Tuning an antibody against a Pseudomonas ABM domain protein

The target, an ABM domain-containing protein from Pseudomonas: MTIEAVTTVKIRAREVDSKKVEDQLAMGAAVLSRAAGCLNCLYTRRFSRSPEWILSTYWVDRASMAENMSSHQMQDFIRDIYECSLEVDFRCFVADGK

The starting antibody Fv, heavy and light variable domains: VH: QVQLVQSGAEVKKPGSSVKVSCKASGGSINLFGVSWVRQAPGQGLEWMGWIQSFFDITNYAQKFQGRVIITADESSNTAYMELNSLKSEDTAVYYCAKLKQDDDGEFFLFYGHGFDIWGQGTMVTVSS VL: DIVLTQTPLSLPVSLGDQASISCRSSQSSDDDFDENNFHWYLQKPGQSPKLLIYKASERASGVPDRFSGSGSGTDFTLKISRVEAEDLGVYFCSQRTEKNRYTFGAGTKLELK

A model of the two together, with the target as the first chain:
Amino acid sequence: MTIEAVTTVKIRAREVDSKKVEDQLAMGAAVLSRAAGCLNCLYTRRFSRSPEWILSTYWVDRASMAENMSSHQMQDFIRDIYECSLEVDFRCFVADGK
Amino acid sequence: QVQLVQSGAEVKKPGSSVKVSCKASGGSINLFGVSWVRQAPGQGLEWMGWIQSFFDITNYAQKFQGRVIITADESSNTAYMELNSLKSEDTAVYYCAKLKQDDDGEFFLFYGHGFDIWGQGTMVTVSS
Amino acid sequence: DIVLTQTPLSLPVSLGDQASISCRSSQSSDDDFDENNFHWYLQKPGQSPKLLIYKASERASGVPDRFSGSGSGTDFTLKISRVEAEDLGVYFCSQRTEKNRYTFGAGTKLELK
């Protein structure tokens, strides 16, 4: 199978909120890992002056990514992350173009 | 080649409300953030708030918290800014503006680099 | 909230002059994901603001190369190498903070002597 789309979510938060963010990421990654068309979903914590994470989700096609983004589960997940973070950067990329 | 076209000028009495519209073309309004910025006559620019309508997420400047409501209607591709309890100092030109996205992503839903597309502005005059 | 202090507030020039406008922020601009969050706009009389420079030094689409931006941390500068008539107007610095909150400087009016 070929990766045709990627979503990335970069999150920065206060240290006091780190547990909330990690709890949300664990729940969100579990849901995303079971989504139709998801090839892989993982997040890593970046070592910096304030806590940062990047959640990466790899999709078999653009349509699967778009359907997931519109789902109530994904919408709730992103809203919850946003509320407990200082900053969120959400991007979508397709393999063969812009 | 997103374009933003705003509703026409309004004259309002103190204590009333105003709702300014901002219709997008050349792109879907839920795929970019929309900010509202105002400018009183002879004054500088004042950021009021922002919406990302795909996730229905808003942020407001503290000065306007409790008085401003920013919404969007995806079916009409239009964002709105409503300002309540108007005072004479709310007399200003109100702009909607699109958050600038990088060229390397299909769409960016939260992070942007200033405002690359502006509406033409809507004059709101508050007088008795 | 952050405070942006622009200097000068008025900058009289002759056409062909070099011009330099400064902006100082109460909070560093380069903390979010290692990207600078500082921007410059020009507003001509009767017009909407126009983005000139984003991320401190990147020219927006269609902006001539006589405009350049520089700076990091809290101190930022906009330079115009040779002022032309279409460059006259009010220049605003702006900084993005958390969750796409924005602050603008008070503006610098670039005007003919």

The site combined a helical face (M69, Q75, I78, R79, Y82) with a strand running from L86 to F93, where hydrophobic and charged side chains mingled. CDR-H2 lay against the helical face, CDR-H3 followed the strand, and the light chain gathered around E87 and R12. Antibody residues carry the prefix H: or L: and are numbered sequentially along each chain; unprefixed residues are the target's.

Every structure and outcome here was computed, and none was measured. Each mutant was built on, and compared with, the best design so far, called the template.

1. E to L at position H:106, with Y to D at H:111, was predicted to be deleterious. H:L106 kept the backbone hydrogen bond to C92. H:Y111 had rested on E87 and D89, and the aspartate replacing it formed a salt bridge with R91 but sat close to D89. Repulsion between the two acids may have outweighed the new bridge.

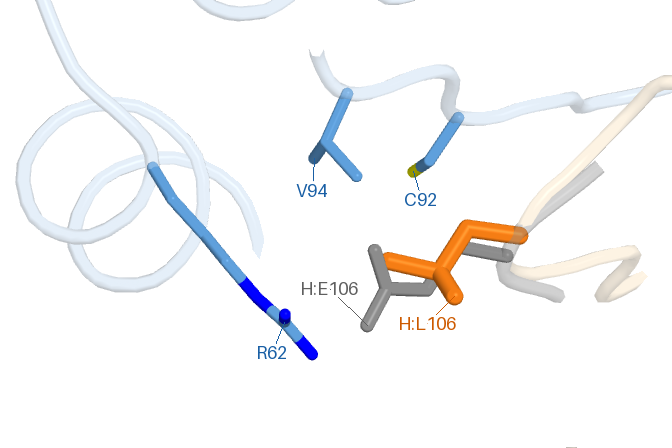
E to L at H:106 near R62, C92 and V94, with the old side chain gray, the new one orange and target residues blue. Here and below, any dashes link polar atoms that lie close in one sampled model; the description keeps to bonds found in a majority of the models.

2. Predicted binding was essentially unchanged by L to D at H:99 and F to E at L:33. Neither residue at H:99 steadily touched the target. L:F33 had spread across K10, I11, R12, E52, E87 and D89, whereas the glutamate only grazed R49. The contacts did not explain why giving up so much packing cost so little.

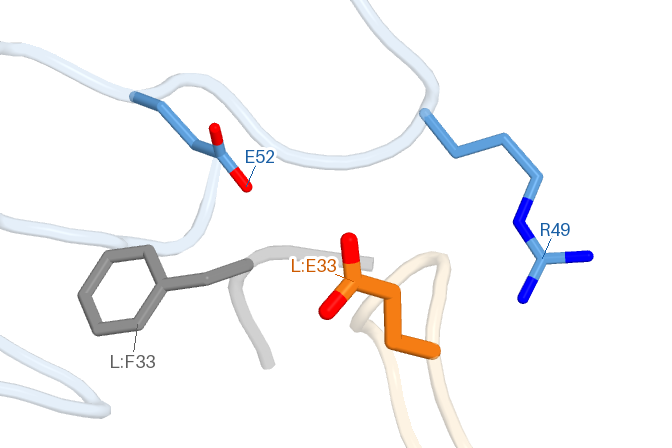
F to E at L:33 near R49 and E52, with the old binder laid onto the new pose.

3. L to P at H:109 and Y to N at H:111 were together predicted to be neutral. Proline, like leucine, merely brushed F90. H:N111 traded the ring's packing for hydrogen bonds to D89 and the V88 backbone, suggesting that an uncharged polar group could also suit this acidic spot.

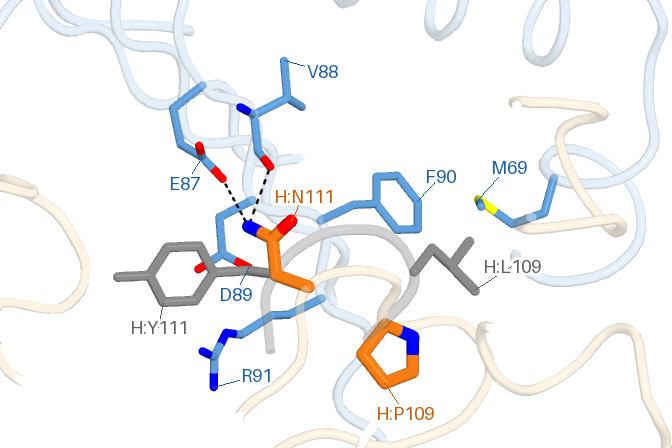
Y to N at H:111 and L to P at H:109, with M69 and the stretch from E87 to R91.

4. F to N at H:55, with E to L at L:35, gave a predicted loss. H:F55 in CDR-H2 had nestled against Q75, I78 and F90. Asparagine kept only the backbone hydrogen bond to R79, leaving that largely hydrophobic patch without its ring. This seemed the likelier cause, as L:E35 had scarcely reached R91.

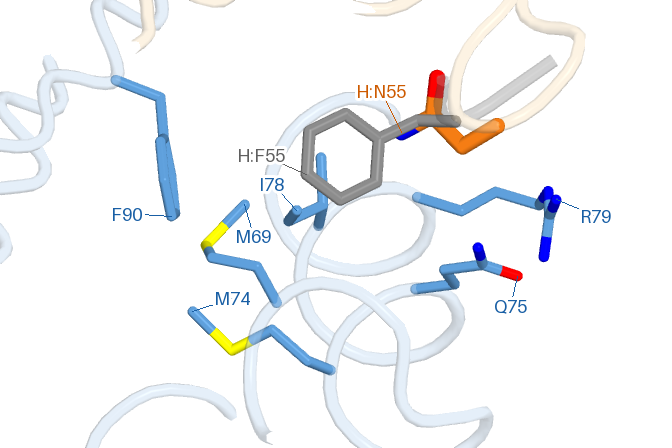
F to N at H:55, beside Q75, I78, R79 and F90.

5. Two CDR-L1 substitutions, F to L at L:33 and D to E at L:34, were predicted to destabilize the complex. Leucine packed only on R12 and R49. Glutamate preserved the charge of L:D34 but lost its salt bridge to R46, so side-chain length may have mattered. The pose also shifted, rearranging the CDR-H3 contacts with R91.

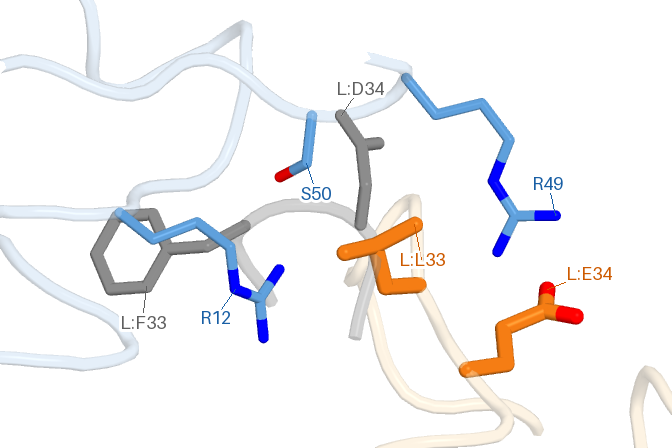
F to L at L:33 and D to E at L:34 near R12, R49 and S50, with the old binder laid onto the new pose.

6. With F to L at H:55 and D to Y at L:34, predicted binding was reduced. H:L55 still touched Q75 and I78 but no longer reached F90. L:Y34 exchanged the R46 salt bridge for packing on E87 and D89 and hydrogen bonds to E87 and the V88 backbone. These additions apparently fell short of replacing what was lost.

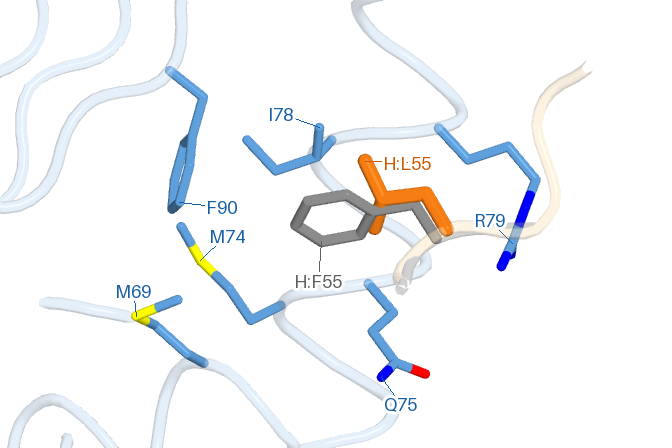
F to L at H:55, beside Q75, I78, R79 and F90.

7. A large predicted loss followed D to T at L:34 and K to H at L:99. Threonine made no lasting contact. L:K99 in CDR-L3 had packed on Y82 and L86 and hydrogen-bonded to the backbone of Y82 and S85, where the helix ends. The shorter, mostly uncharged histidine only skimmed Y82, so both substitutions removed plausible anchors.

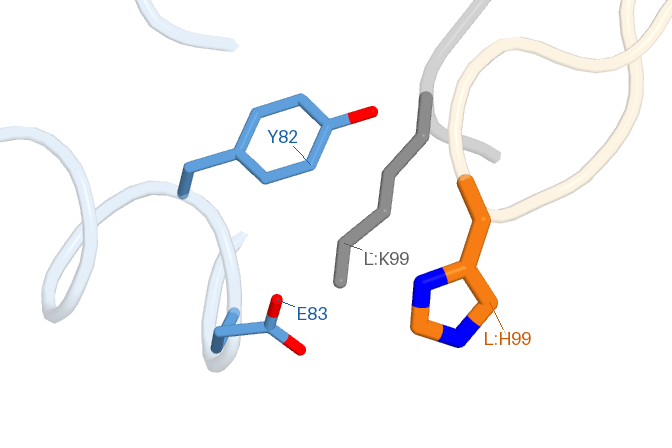
K to H at L:99 near Y82 and E83, with the old binder laid onto the new pose.

8. I to F at H:57, with L to Q at H:109, was predicted to be neutral. The larger ring kept the packing on R79 and Y82 and added I78, while H:109 stayed at the fringe of F90. H:F110 lost its own contact with I78, so one ring may simply have taken over from another.

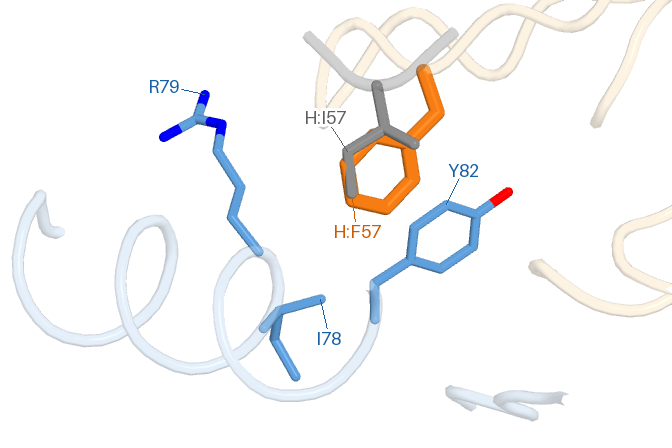
I to F at H:57, beside I78, R79 and Y82.

9. F to K at H:110 and F to W at L:33 left predicted binding about the same. Lysine abandoned the packing on I78, V88 and F90 and sat near the like-charged R91. Tryptophan retained most of the L:33 contacts and added a hydrogen bond to E52. Either the effects offset each other, or H:F110 contributed less than its contacts implied.

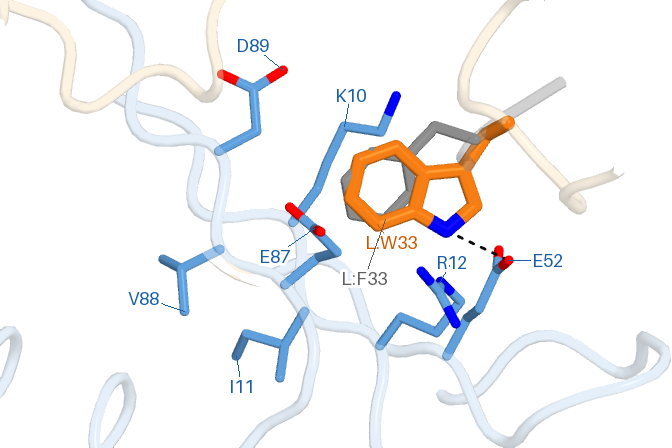
F to W at L:33, among K10, R12, E52, E87 and D89.

10. N to K at H:59 and D to N at L:34 were predicted to be strongly deleterious. H:N59 had hydrogen-bonded to Y82, but the longer lysine hardly met Y82 or E83. L:N34, similar to aspartate in shape but uncharged, lost the R46 salt bridge. The pose shifted, and either substitution could have been responsible.

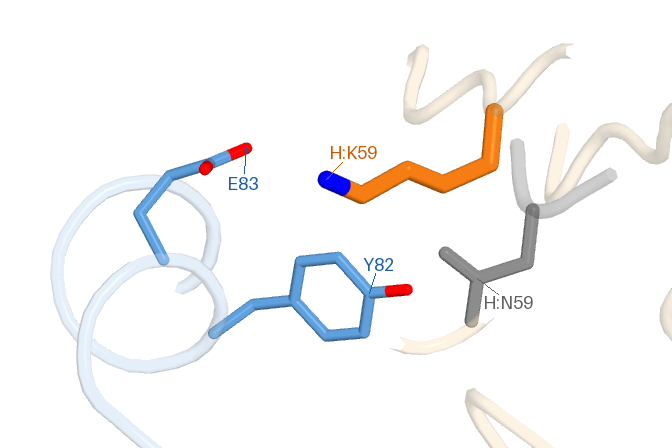
N to K at H:59, beside Y82 and E83.

11. Predicted binding was sharply reduced by F to I at H:55 and F to L at L:33. Isoleucine held Q75 and I78 but missed F90, and L:L33 had no stable contact. Since mutant 2 had tolerated losing the L:33 ring, suspicion fell more on H:55, though the effects were not separated.

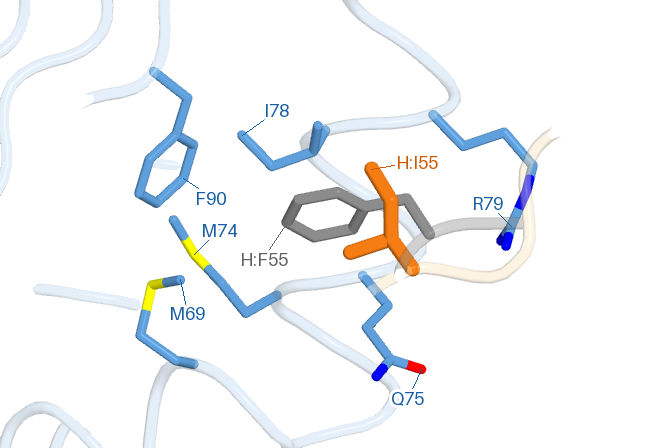
F to I at H:55, beside Q75, I78, R79 and F90.

12. E to Y at H:106, with F to S at H:110, was predicted to stabilize the complex, and this mutant became the template. Tyrosine kept the backbone hydrogen bond to C92 and added packing on it. Serine gave up the hydrophobic contacts of H:F110 and lay loosely by V88 and D89. The pose shifted, and H:F107 moved from C92 onto D89 and R91. Removing a bulky ring may have let CDR-H3 settle better along the strand.

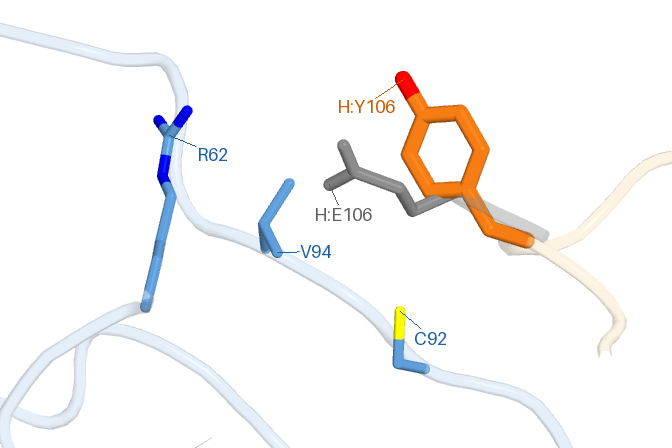
E to Y at H:106, with R62, C92 and V94.

13. On the new template, L to Q at H:109 and R to T at L:96 produced a predicted loss. H:L109 had by then come to pack on V88 and pair its backbone with F90, and glutamine did neither. Threonine dropped the salt bridge from L:R96 to E87. The same glutamine had been tolerated in mutant 8, perhaps because H:109 was then peripheral.

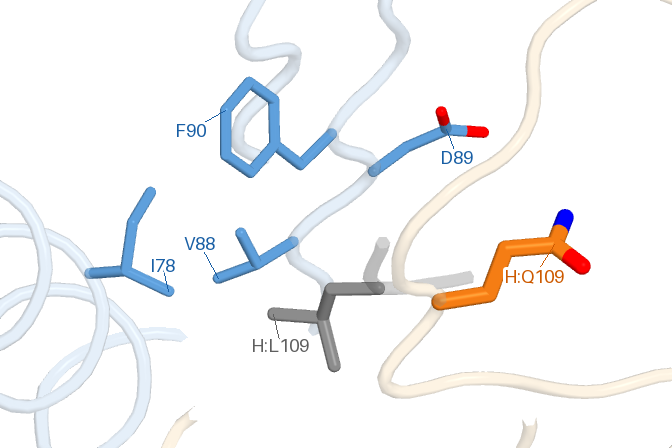
L to Q at H:109, near I78, V88, D89 and F90.

14. F to V at H:55, with R to K at L:96, was predicted to destabilize the complex severely. Lysine maintained the E87 salt bridge. Valine touched I78 and F90 but lost Q75 and the backbone hydrogen bond to R79. A side chain too small to span the patch was the more plausible cause.

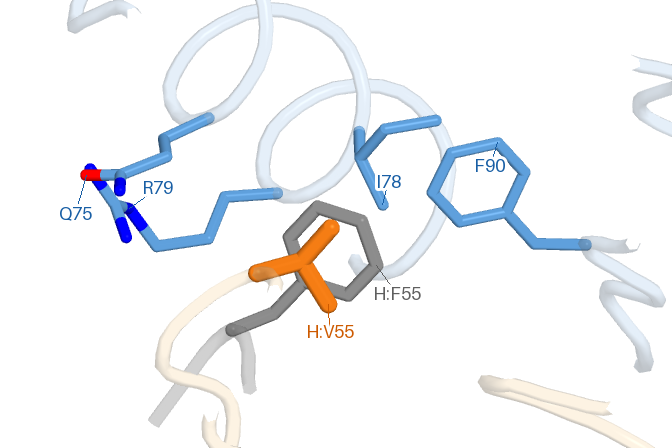
F to V at H:55, beside Q75, I78, R79 and F90.

15. F to V at H:107 and D to I at L:31 brought a predicted gain, and both were carried forward. Valine let go of D89 but stayed on R91, and H:S110 gained a hydrogen bond to D89, possibly using the vacated space. L:D31 had only just reached R49, whereas L:I31 hydrogen-bonded to it through the backbone, which did not explain a preference for isoleucine. H:N59 also regained a hydrogen bond to Y82 that mutant 12 had lost.

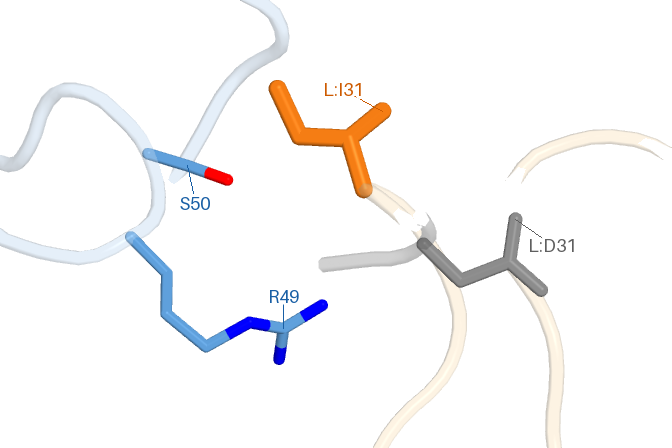
D to I at L:31, beside R49 and S50.

Mutant 15 was the best design overall, with a confidently modelled interface and predicted binding greatly improved over the start. It carried H:Y106, H:V107, H:S110 and L:I31.

Its sequence: VH: QVQLVQSGAEVKKPGSSVKVSCKASGGSINLFGVSWVRQAPGQGLEWMGWIQSFFDITNYAQKFQGRVIITADESSNTAYMELNSLKSEDTAVYYCAKLKQDDDGYVFLSYGHGFDIWGQGTMVTVSS VL: DIVLTQTPLSLPVSLGDQASISCRSSQSSDIDFDENNFHWYLQKPGQSPKLLIYKASERASGVPDRFSGSGSGTDFTLKISRVEAEDLGVYFCSQRTEKNRYTFGAGTKLELK

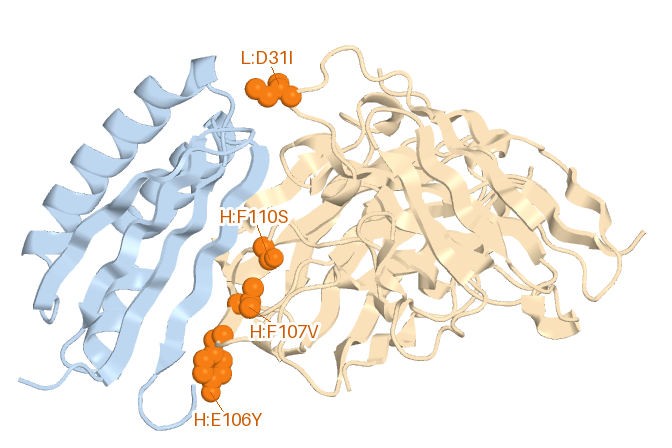
The final complex, with the target pale blue, the binder pale orange and the side chains that differ from the start as orange spheres.

Because substitutions came in pairs, what this target wants at any single position remains an inference. On the helical face, the predictions favored phenylalanine at H:55, spanning Q75, I78 and F90; every mutant with a smaller residue there lost ground. Around Y82, they favored a hydrophobic H:57, asparagine at H:59 and a long, positive lysine at L:99.

Along the strand, they favored a CDR-H3 that paired backbone to backbone with F90 and C92. It had tyrosine at H:106, hydrophobic H:F108 and H:L109 against M69, F90 and V88, and compact residues at H:107 and H:110. Beside E87 and D89, uncharged tyrosine or asparagine suited H:111, and arginine at L:96 supplied a complementary charge.

In the light chain, the predictions favored keeping aspartate at L:34, which ended up bridging to R49, while the acidic L:D32 and L:E98 met R14. The changes to avoid were shrinking H:55, replacing L:D34 or L:K99, lysine at H:59, and an acid at H:111 next to D89.